# Mutating a nanobody against a sigma-70 region 2 protein

A glutamate on one of the target's helices, with an aspartate one turn away and hydrophobic side chains nearby, marked the site addressed by this nanobody. The target was an RNA polymerase sigma-70 region 2 domain-containing protein from Segetibacter aerophilus, possibly a single domain of it. Every structure and every effect on binding described here was computed, and none was measured.

Target sequence: MTKSKIMRSSVEEDLLKVLLNNPSDGITELYDVYASVIYGSILKTVNDTDKASDILLEVFKEFIARVKAAQIGEETIFFCLYKIAQRIK

Starting nanobody: QVQLVESGGGLVRPGGSLRLSCAASGSTSRIFAMGWYRQAPGKQRELVARIFKLGSTVYADSVKGRFTISRDNAKNAVYLQMNSLKPEDTAVYYCNAFFVIGGPGEYWGQGTQVTVSS

Computed backbone of the complex, before any changes:
């Protein structure tokens, strides 16, 4: 038996559809769910609240650009955001 | 734990209207999306409508313009206003709730029958 992949759920796919169809609403919903956990991850690495806030903004901007370009793969939204955060710092 | 209780199903003629309600009770603070699915006999269950915590919605193409989902966040309840009902809308309608990261994922109601017939 092959190992199960960590794949986006149908709810996460619907959130991405909201983002594409109504970006303002989609960004707000996305931020409400994910911003604090991603910020905490960034802060652990950079230990500077202003820098962590700037990186967080860049992470979401990059993620949204990738969604619009159909370039985010099949992983969960959390994992996609986490990977972007690891690359930007 | 969360319990979902649906109501409002029934028999209506084509062109009629129904309003479905779903109330969530229990540990509801982590619910970030609720919605309605339906399953007709011999068919796969399909999404009808979903509403996110902050009010964003998604609809199946077959119901756009006829159905409206809404949410009362204070009560953790969702409603589905179904207008211009067609025989193909006949199904068992299930309420569903999704939780944020770290929860059990989702909960389902018991279903309520909607029958659209002459």
């Amino acid at each position: 038996m092959t190992k199960s992949k960590i794949m986006r759920s149908s709810v996460e796919e619907d959130l991405l559809k909201v983002l594409l169809n109504n970006p303002s609403d989609g960004i707000t919903e996305l931020y409400d769910v994910y911003a604090s956990v991603i910020y905490g991850s960034i802060l652990k690495t950079v230990n500077d609240t202003d820098k962590a806030s700037d990186i967080l903004l860049e992470v979401f901007k990059e993620f949204i650009a990738r969604v619009k370009a159909a370039q985010i793969g099949e992983e969960t939204i959390f994992f996609c955001l986490y990977k972007i955060a690891q690359r930007i710092k | 734990q969360v319990q979902l209780v649906e109501s409002g199903g029934g028999l209506v003629r084509p062109g009629g209207s129904l309003r479905l309600s779903c109330a969530a009770s229990g540990s509801t603070s982590r619910i970030f999306a609720m919605g309605w699915y339906r399953q007709a006999p011999g068919k796969q269950r399909e999404l009808v409508a979903r509403i996110f915590k902050l009010g964003s919605t998604v609809y199946a193409d077959s119901v756009k313009g006829r159905f409206t989902i809404s949410r009362d966040n204070a009560k953790n309840a969702v409603y589905l206003q179904m207008n211009s009902l067609k025989p193909e809308d006949t199904a068992v309608y299930y309420c569903n709730a999704f939780f944020v990261i770290g929860g059990p994922g989702e909960y389902w109601g018991q279903g309520t029958q909607v029958t659209v017939s002459s």

Residues are numbered sequentially along each chain, without an antibody numbering scheme. In the starting model, the nanobody's CDR2 wrapped around target Glu29, while its Arg50 and Lys53 formed salt bridges with target Asp14 and Asp32, respectively. CDR1 and CDR3 added hydrophobic contacts. Each mutant was built on the current lead, the best design up to that point, and compared with it.

1. F52R replaced a CDR2 phenylalanine that lay against target Val11, Asp14, Leu15, Val18 and Glu29. Engineered into the starting design, the mutation was predicted to loosen binding. No reliable pose emerged. Although arginine could in principle pair with either acid, its charge probably suited the three hydrophobic residues between them poorly.

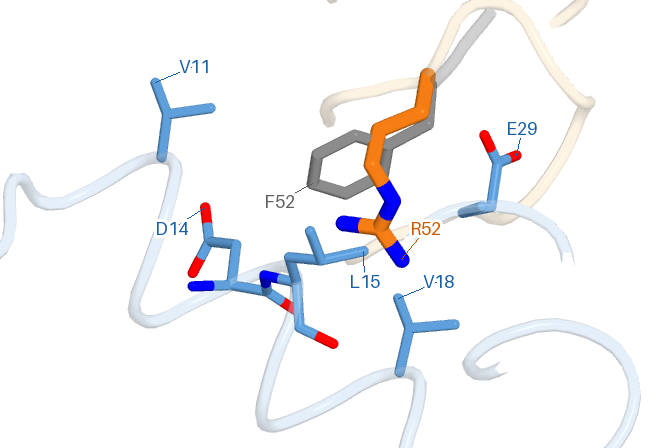
F52R is overlaid on the earlier pose near target Val11, Asp14, Leu15, Val18 and Glu29, with the old side chain gray, the new one orange and target residues blue. The close-ups each come from a single predicted structure, whose polar contacts are dashed; a bond that most other predictions lack is treated as absent in the text.

2. V100P+P104N altered two CDR3 residues, neither in steady contact with the target. Relative to the current lead, the mutant was predicted to bind better, and it became the new lead. Pro100 rested on target Val33, and Asn104 grazed target Glu12 and Thr76. The nanobody's Phe32 also gained contact with target Leu15, and its Phe98 with target Ser9. Relocating a proline may have favored a better-fitting loop shape, but the two contributions could not be separated.

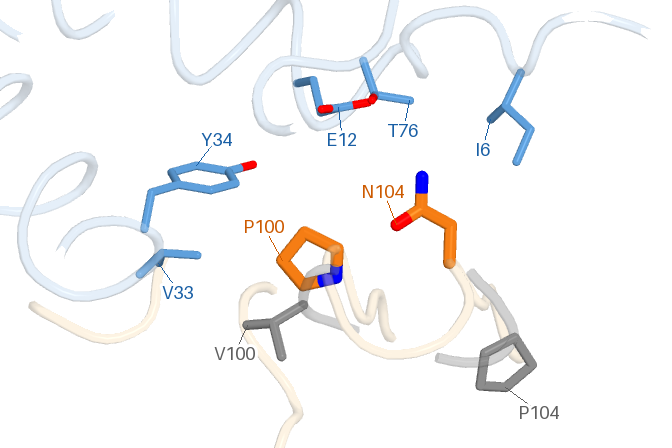
V100P+P104N is shown, with the two designs superimposed, near target Glu12, Val33, Tyr34 and Thr76.

3. F52W+S56Y enlarged two CDR2 residues: Phe52, which spanned the hydrophobic patch, and Ser56, which touched target Val18 and hydrogen-bonded to target Glu29 through both backbone and side chain. The computed binding call was a large loss. The pose shifted, and Trp52 retained only target Asp14 and Glu29. Tyr56 reached target Asp25 but lost the side-chain hydrogen bond. The added bulk probably displaced the loop from the hydrophobic surface.

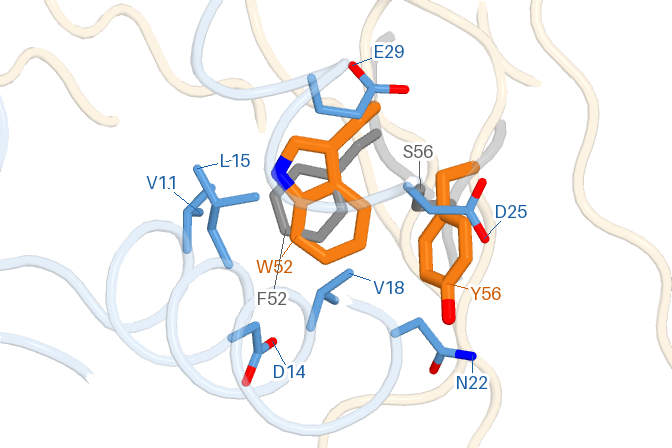
F52W+S56Y is shown with target Val11, Asp14, Leu15, Val18, Asp25 and Glu29.

4. F52V+F98T removed two aromatic rings, that of Phe52 in CDR2 and that of CDR3 Phe98, which covered target Ser9, Val11 and Glu12. Introduced into the current lead, the pair was predicted to weaken binding greatly. The complex could not be modelled with confidence. Two short, branched side chains presumably could not cover the surface around target Val11, though either change might have dominated.

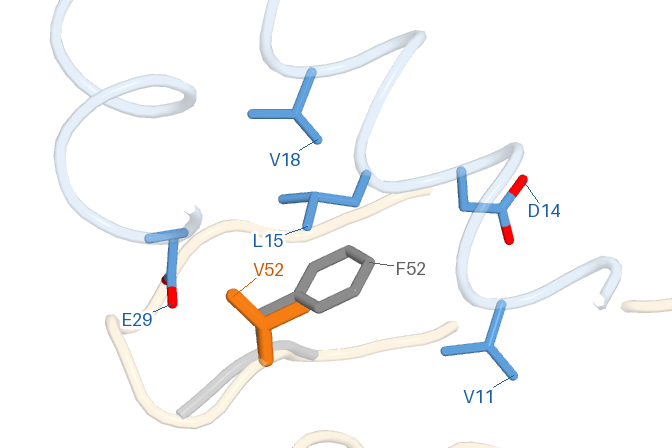
F52V is overlaid on the earlier pose beside target Val11, Asp14, Leu15, Val18 and Glu29.

5. F52L+N104D exchanged the Phe52 ring on the hydrophobic patch for an aliphatic chain and put an acid in place of CDR3 Asn104, which brushed target Glu12 and Thr76. Compared with the current lead, the mutant was expected to bind far worse. It had no dependable pose. Leucine may have lacked the necessary flat surface, and aspartate may have been repelled by target Glu12.

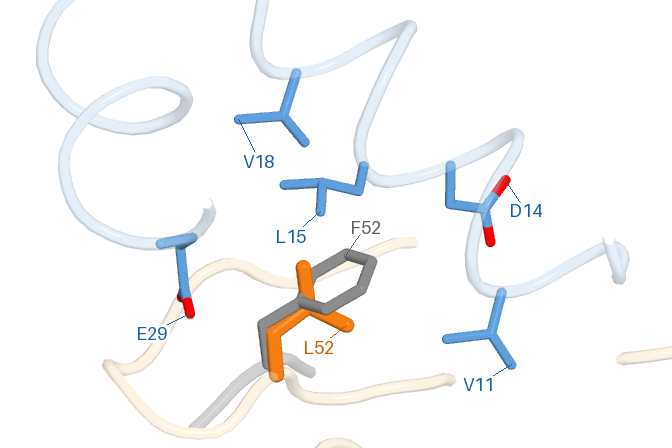
F52L is shown with target Val11, Asp14, Leu15, Val18 and Glu29.

6. L54V+E106I changed CDR2 Leu54, which lay on target Thr28, Glu29 and Asp32, and CDR3 Glu106, which just reached target Val11. The predicted call was a loss of binding. Val54 kept the same partners and the backbone hydrogen bond to target Glu29, while Ile106 made no lasting contact. Nanobody Pro100 even gained target Tyr34, so the contacts offered no clear explanation.

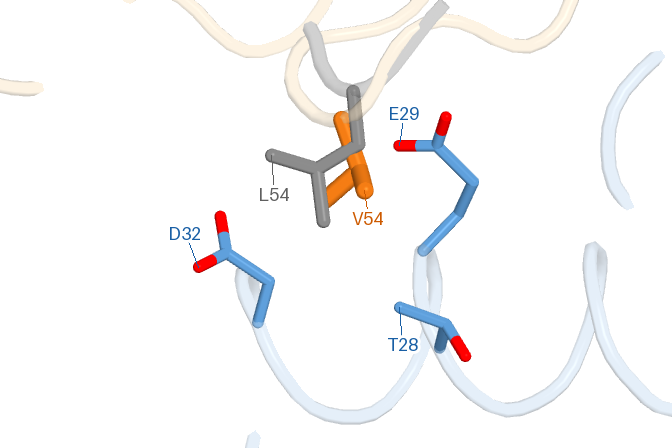
L54V is shown with target Thr28, Glu29 and Asp32.

7. S56N+E106D lengthened the CDR2 serine bonded to target Glu29 and shortened the CDR3 glutamate at the edge of target Val11. In the current lead, these mutations were predicted to loosen binding sharply. No trustworthy pose was found. Both changes were chemically conservative, but asparagine, like tyrosine earlier, may have been too large at position 56. An effect of Asp106 could not be excluded.

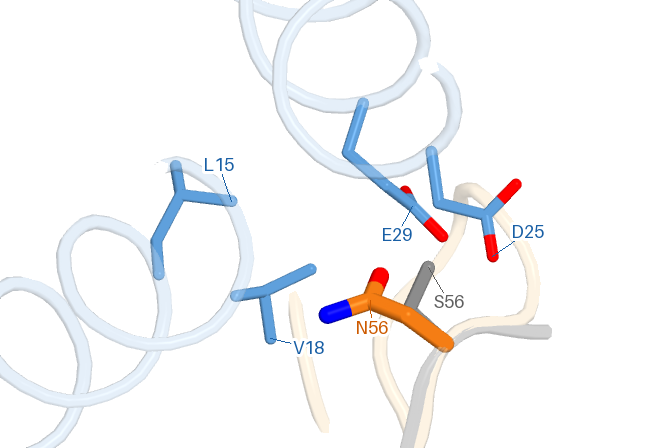
S56N is overlaid on the earlier pose near target Leu15, Val18, Asp25 and Glu29.

8. G102P+G103I replaced two CDR3 glycines that had no stable contact with the target. Relative to the current lead, the mutant was expected to bind better, and both mutations were carried forward. Pro102 lightly touched target Phe78, and Ile103 lay against target Lys5. Nanobody Asn104 now hydrogen-bonded to target Glu12, while Pro100 gained target Tyr34 and Phe32 gained target Glu29. Glycine allows many backbone conformations, so replacing two may have steadied the loop against the target.

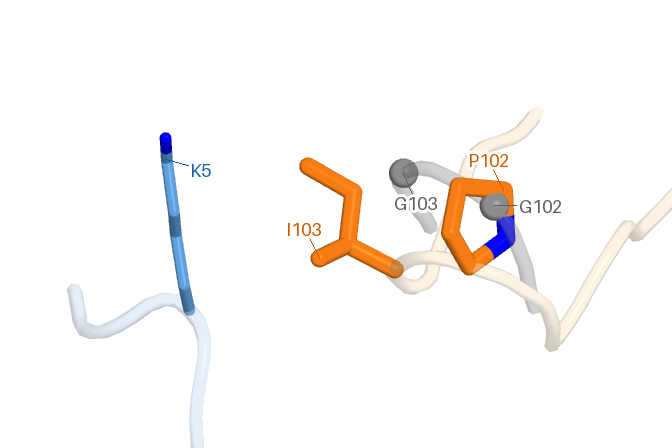
G102P+G103I is shown with target Lys5.

9. F32K+N104T changed CDR1 Phe32, which contacted target Leu15, Glu29 and Val33, and CDR3 Asn104, the partner of target Glu12. The computed call was a large loss. Lys32 still touched target Val33 and bound target Asp32 through a salt bridge and a hydrogen bond to its backbone, but nanobody Lys53 lost its own bridge to that acid. Thr104 made no steady contact, and nanobody Ile101 and Ile103 each lost a partner. The new lysine apparently traded one salt bridge for another while sacrificing aromatic packing.

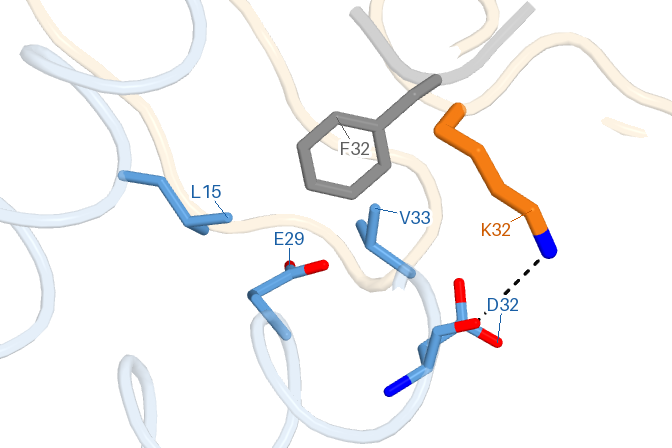
F32K is shown with target Leu15, Glu29, Asp32 and Val33.

10. I101G removed a CDR3 side chain that rested on target Tyr34 and Val37. Engineered into the current lead, it was predicted to loosen binding. Gly101 only skimmed target Thr76 and Phe78. Nanobody Pro102 settled onto target Phe78, but Phe98 lost target Ser9. The isoleucine probably supplied hydrophobic contact that the rearranged loop could not replace.

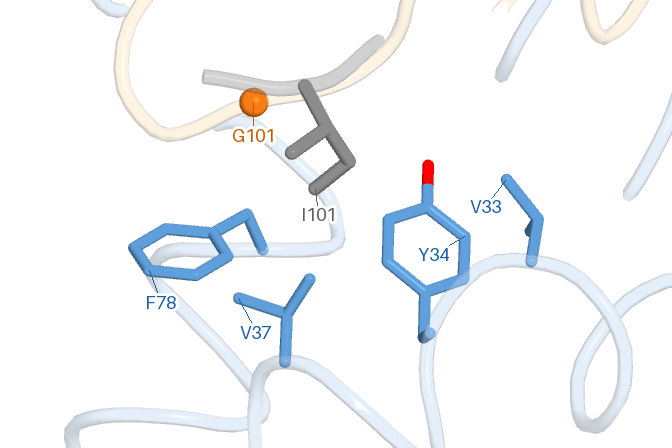
I101G is shown with target Val33, Tyr34, Val37 and Phe78.

11. R50K+L54F altered CDR2 Arg50, which touched target Val11 and formed the salt bridge with target Asp14, and Leu54, which lay over target Thr28, Glu29 and Asp32. Against the current lead, predicted binding was far worse. The model gave no reliable pose. Lysine kept the charge but may have lacked arginine's reach and hydrogen-bonding geometry, or the new ring may have crowded the helix.

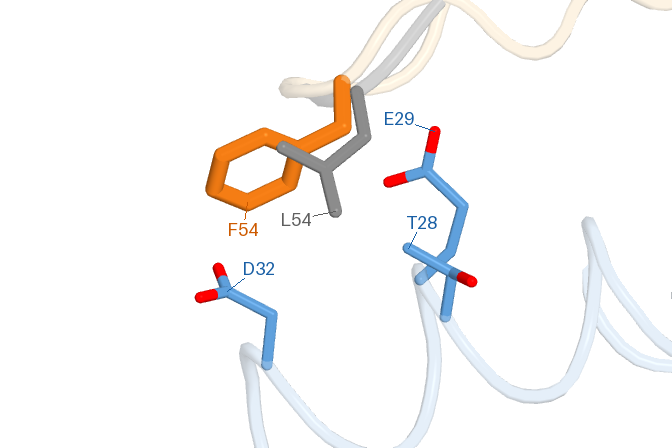
L54F is shown with target Thr28, Glu29 and Asp32.

12. K53R replaced the CDR2 lysine paired with target Asp32. The predicted binding call was essentially no change, and the current lead was retained. Arg53 preserved the salt bridge and added a hydrogen bond to the backbone of target Asp32, while nanobody Phe52 lost target Val18. Either long, positive side chain seemed able to serve this acid.

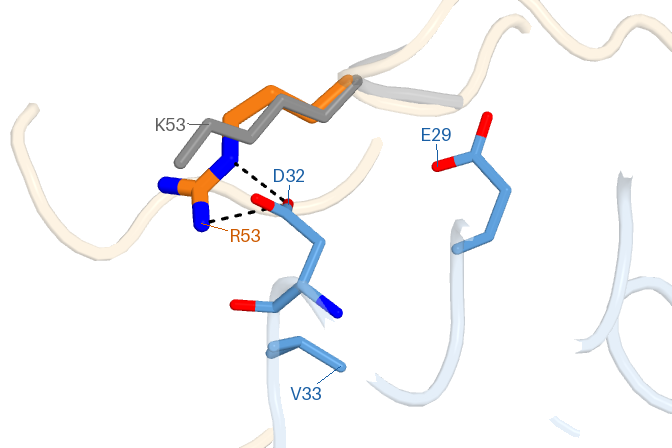
K53R is shown with target Glu29, Asp32 and Val33.

13. R50W+L54Q substituted an aromatic residue for the CDR2 arginine paired with target Asp14, and a polar one for the leucine on target Thr28, Glu29 and Asp32. Built into the current lead, the pair was predicted to weaken binding severely. Trp50 lay on target Val11, Asp14 and Leu15 but could form no salt bridge, and Gln54 scarcely reached the target. Nanobody Tyr37 and Leu47 picked up target Asp14, yet Lys53 lost its salt bridge and Gly55 its backbone bond to target Glu29. The new contacts apparently could not offset the weakened CDR2 network.

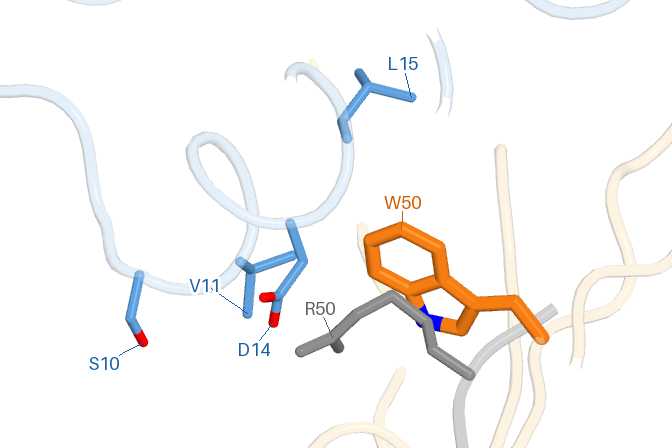
R50W is shown with target Ser10, Val11, Asp14 and Leu15.

14. S56A removed the hydroxyl from the CDR2 serine that touched target Val18 and hydrogen-bonded to target Glu29. Relative to the current lead, the mutant was predicted to bind better, and it took over as lead. Ala56 kept its backbone bond to target Glu29, and nanobody Lys53 gained one, although positions 52 and 56 both lost target Val18. The smaller side chain may have let the loop close around the glutamate, which would fit the poor showing of mutants carrying tyrosine or asparagine here.

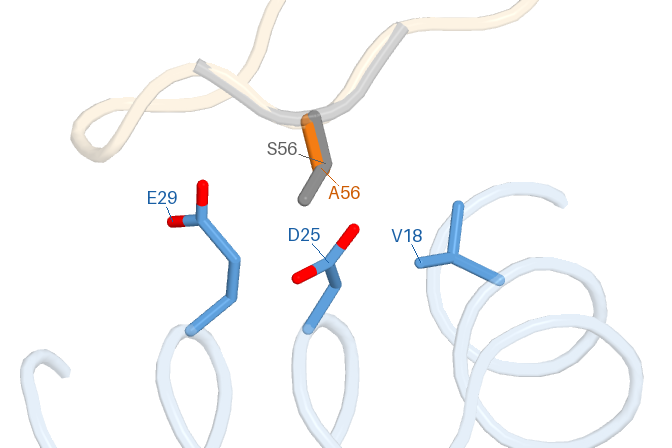
S56A is shown with target Val18, Asp25 and Glu29.

15. A33V+I101G enlarged CDR1 Ala33, which grazed target Val11, and truncated CDR3 Ile101, now resting on target Val33, Tyr34 and Val37. The computed call was a large loss. The new valine pressed against target Val11, and nanobody Arg50 gained a hydrogen bond to target Ser10, but Gly101 again left the hydrophobic surface. The drop exceeded that for I101G alone in the earlier lead, hinting that the valine also fitted poorly.

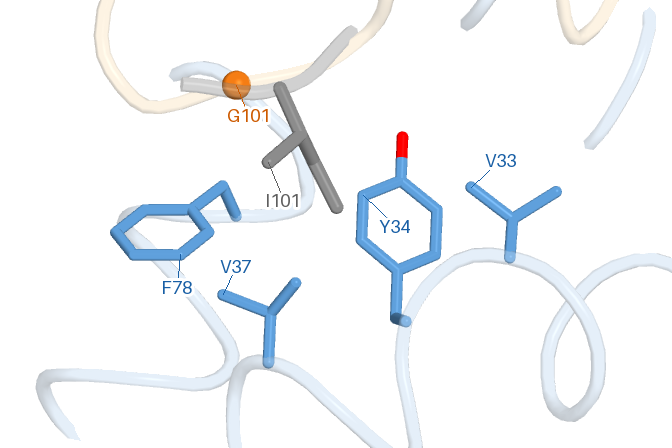
I101G is shown with target Val33, Tyr34, Val37 and Phe78.

16. F32K+G105T replaced the CDR1 ring on target Leu15, Glu29 and Val33, along with a CDR3 glycine that had no steady contact. Engineered into the current lead, the pair was predicted to loosen binding. Thr105 remained off the target. Lys32 again engaged target Asp32, and nanobody Lys53 lost both its salt bridge and its backbone bond to target Glu29. The recurrence suggested that the two lysines competed for one acid.

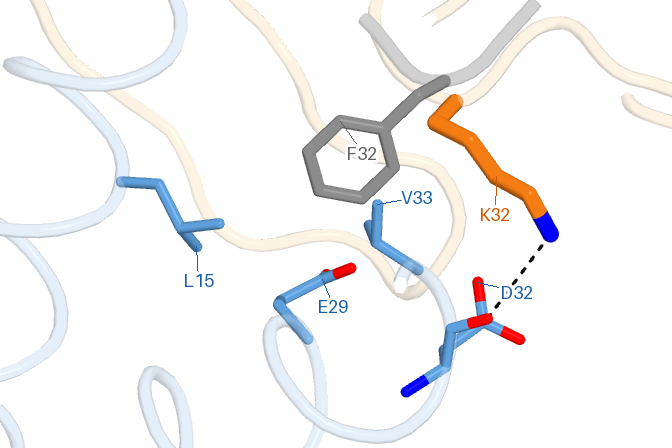
F32K is shown with target Leu15, Glu29, Asp32 and Val33.

17. K53S+I101G shortened the CDR2 lysine that bound target Glu29 and Asp32 and the CDR3 isoleucine on target Val33, Tyr34 and Val37. Relative to the current lead, the mutant was expected to bind far worse. Ser53 hydrogen-bonded to both acids but offered no charge, and Gly101 made only glancing contacts. Losing the salt bridge probably compounded the loss of hydrophobic packing.

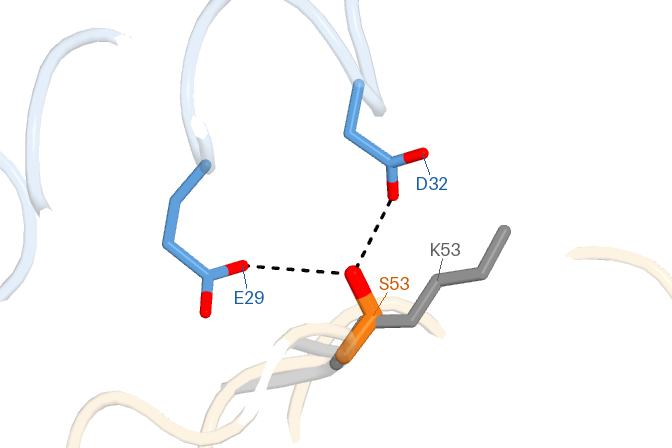
K53S is shown with target Glu29 and Asp32.

18. R50I+F52N changed CDR2 Arg50, which contacted target Val11 and Asp14, and Phe52, which lay on target Asp14, Leu15 and Glu29. The predicted call was a large loss of binding. No convincing pose was obtained. The mutations likely mismatched both surfaces, presenting a hydrocarbon to an acid and a polar amide to a leucine.

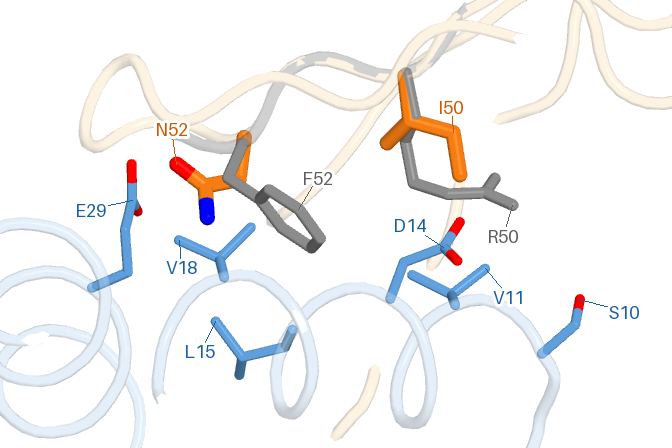
R50I+F52N is overlaid on the earlier pose near target Val11, Asp14, Leu15, Val18 and Glu29.

19. K53R+G105T changed the CDR2 lysine bound to target Glu29 and Asp32 and the CDR3 glycine lacking steady contact. In the current lead, the pair was predicted to leave binding about the same, and it was not adopted. Arg53 kept the salt bridge but lost the backbone bond to target Glu29, and Thr105 found no partner. Since K53R alone had also been neutral, threonine seemed harmless, which pointed to F32K as the liability in mutant 16.

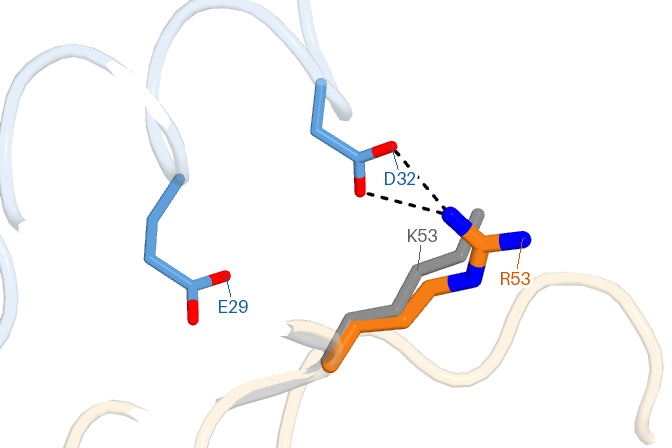
K53R is shown with target Glu29 and Asp32.

The best design overall was mutant 14, carrying S56A+V100P+G102P+G103I+P104N. It had a confidently modelled interface and was predicted to bind far better than the starting nanobody.

Final nanobody: QVQLVESGGGLVRPGGSLRLSCAASGSTSRIFAMGWYRQAPGKQRELVARIFKLGATVYADSVKGRFTISRDNAKNAVYLQMNSLKPEDTAVYYCNAFFPIPINGEYWGQGTQVTVSS

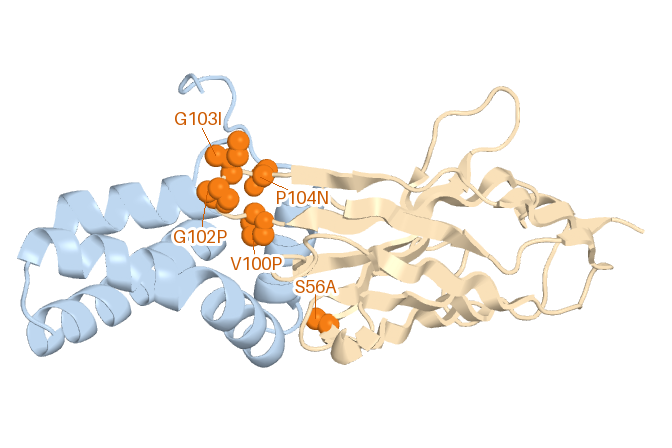
The final complex is shown with the target pale blue, the nanobody pale orange and the side chains that differ from the start as orange spheres.

The predictions favored a CDR2 whose backbone, from position 53 to 56, hydrogen-bonded to target Glu29, with leucine retained at 54 and a small alanine at 56. They also favored a positive partner for each flanking acid: arginine at nanobody position 50 for target Asp14, and lysine or arginine at 53 for target Asp32.

Hydrophobic contacts carried much of the rest. The preferred designs kept phenylalanine at nanobody positions 32 and 52, around target Leu15, and at 98, over target Val11. In CDR3 they placed Pro100 and Ile101 on the target's Val33, Tyr34 and Val37 surface, followed by Pro102, Ile103 and an Asn104 that bonded to target Glu12.

The predictions argued against replacing Phe52 or Arg50, putting a competing lysine at 32, enlarging position 56 or reducing Ile101 to glycine. Of these, only F52R and I101G were tested singly, so the other cautions were less certain. Despite the site's acidity, added positive charge was not favored where it displaced an aromatic ring.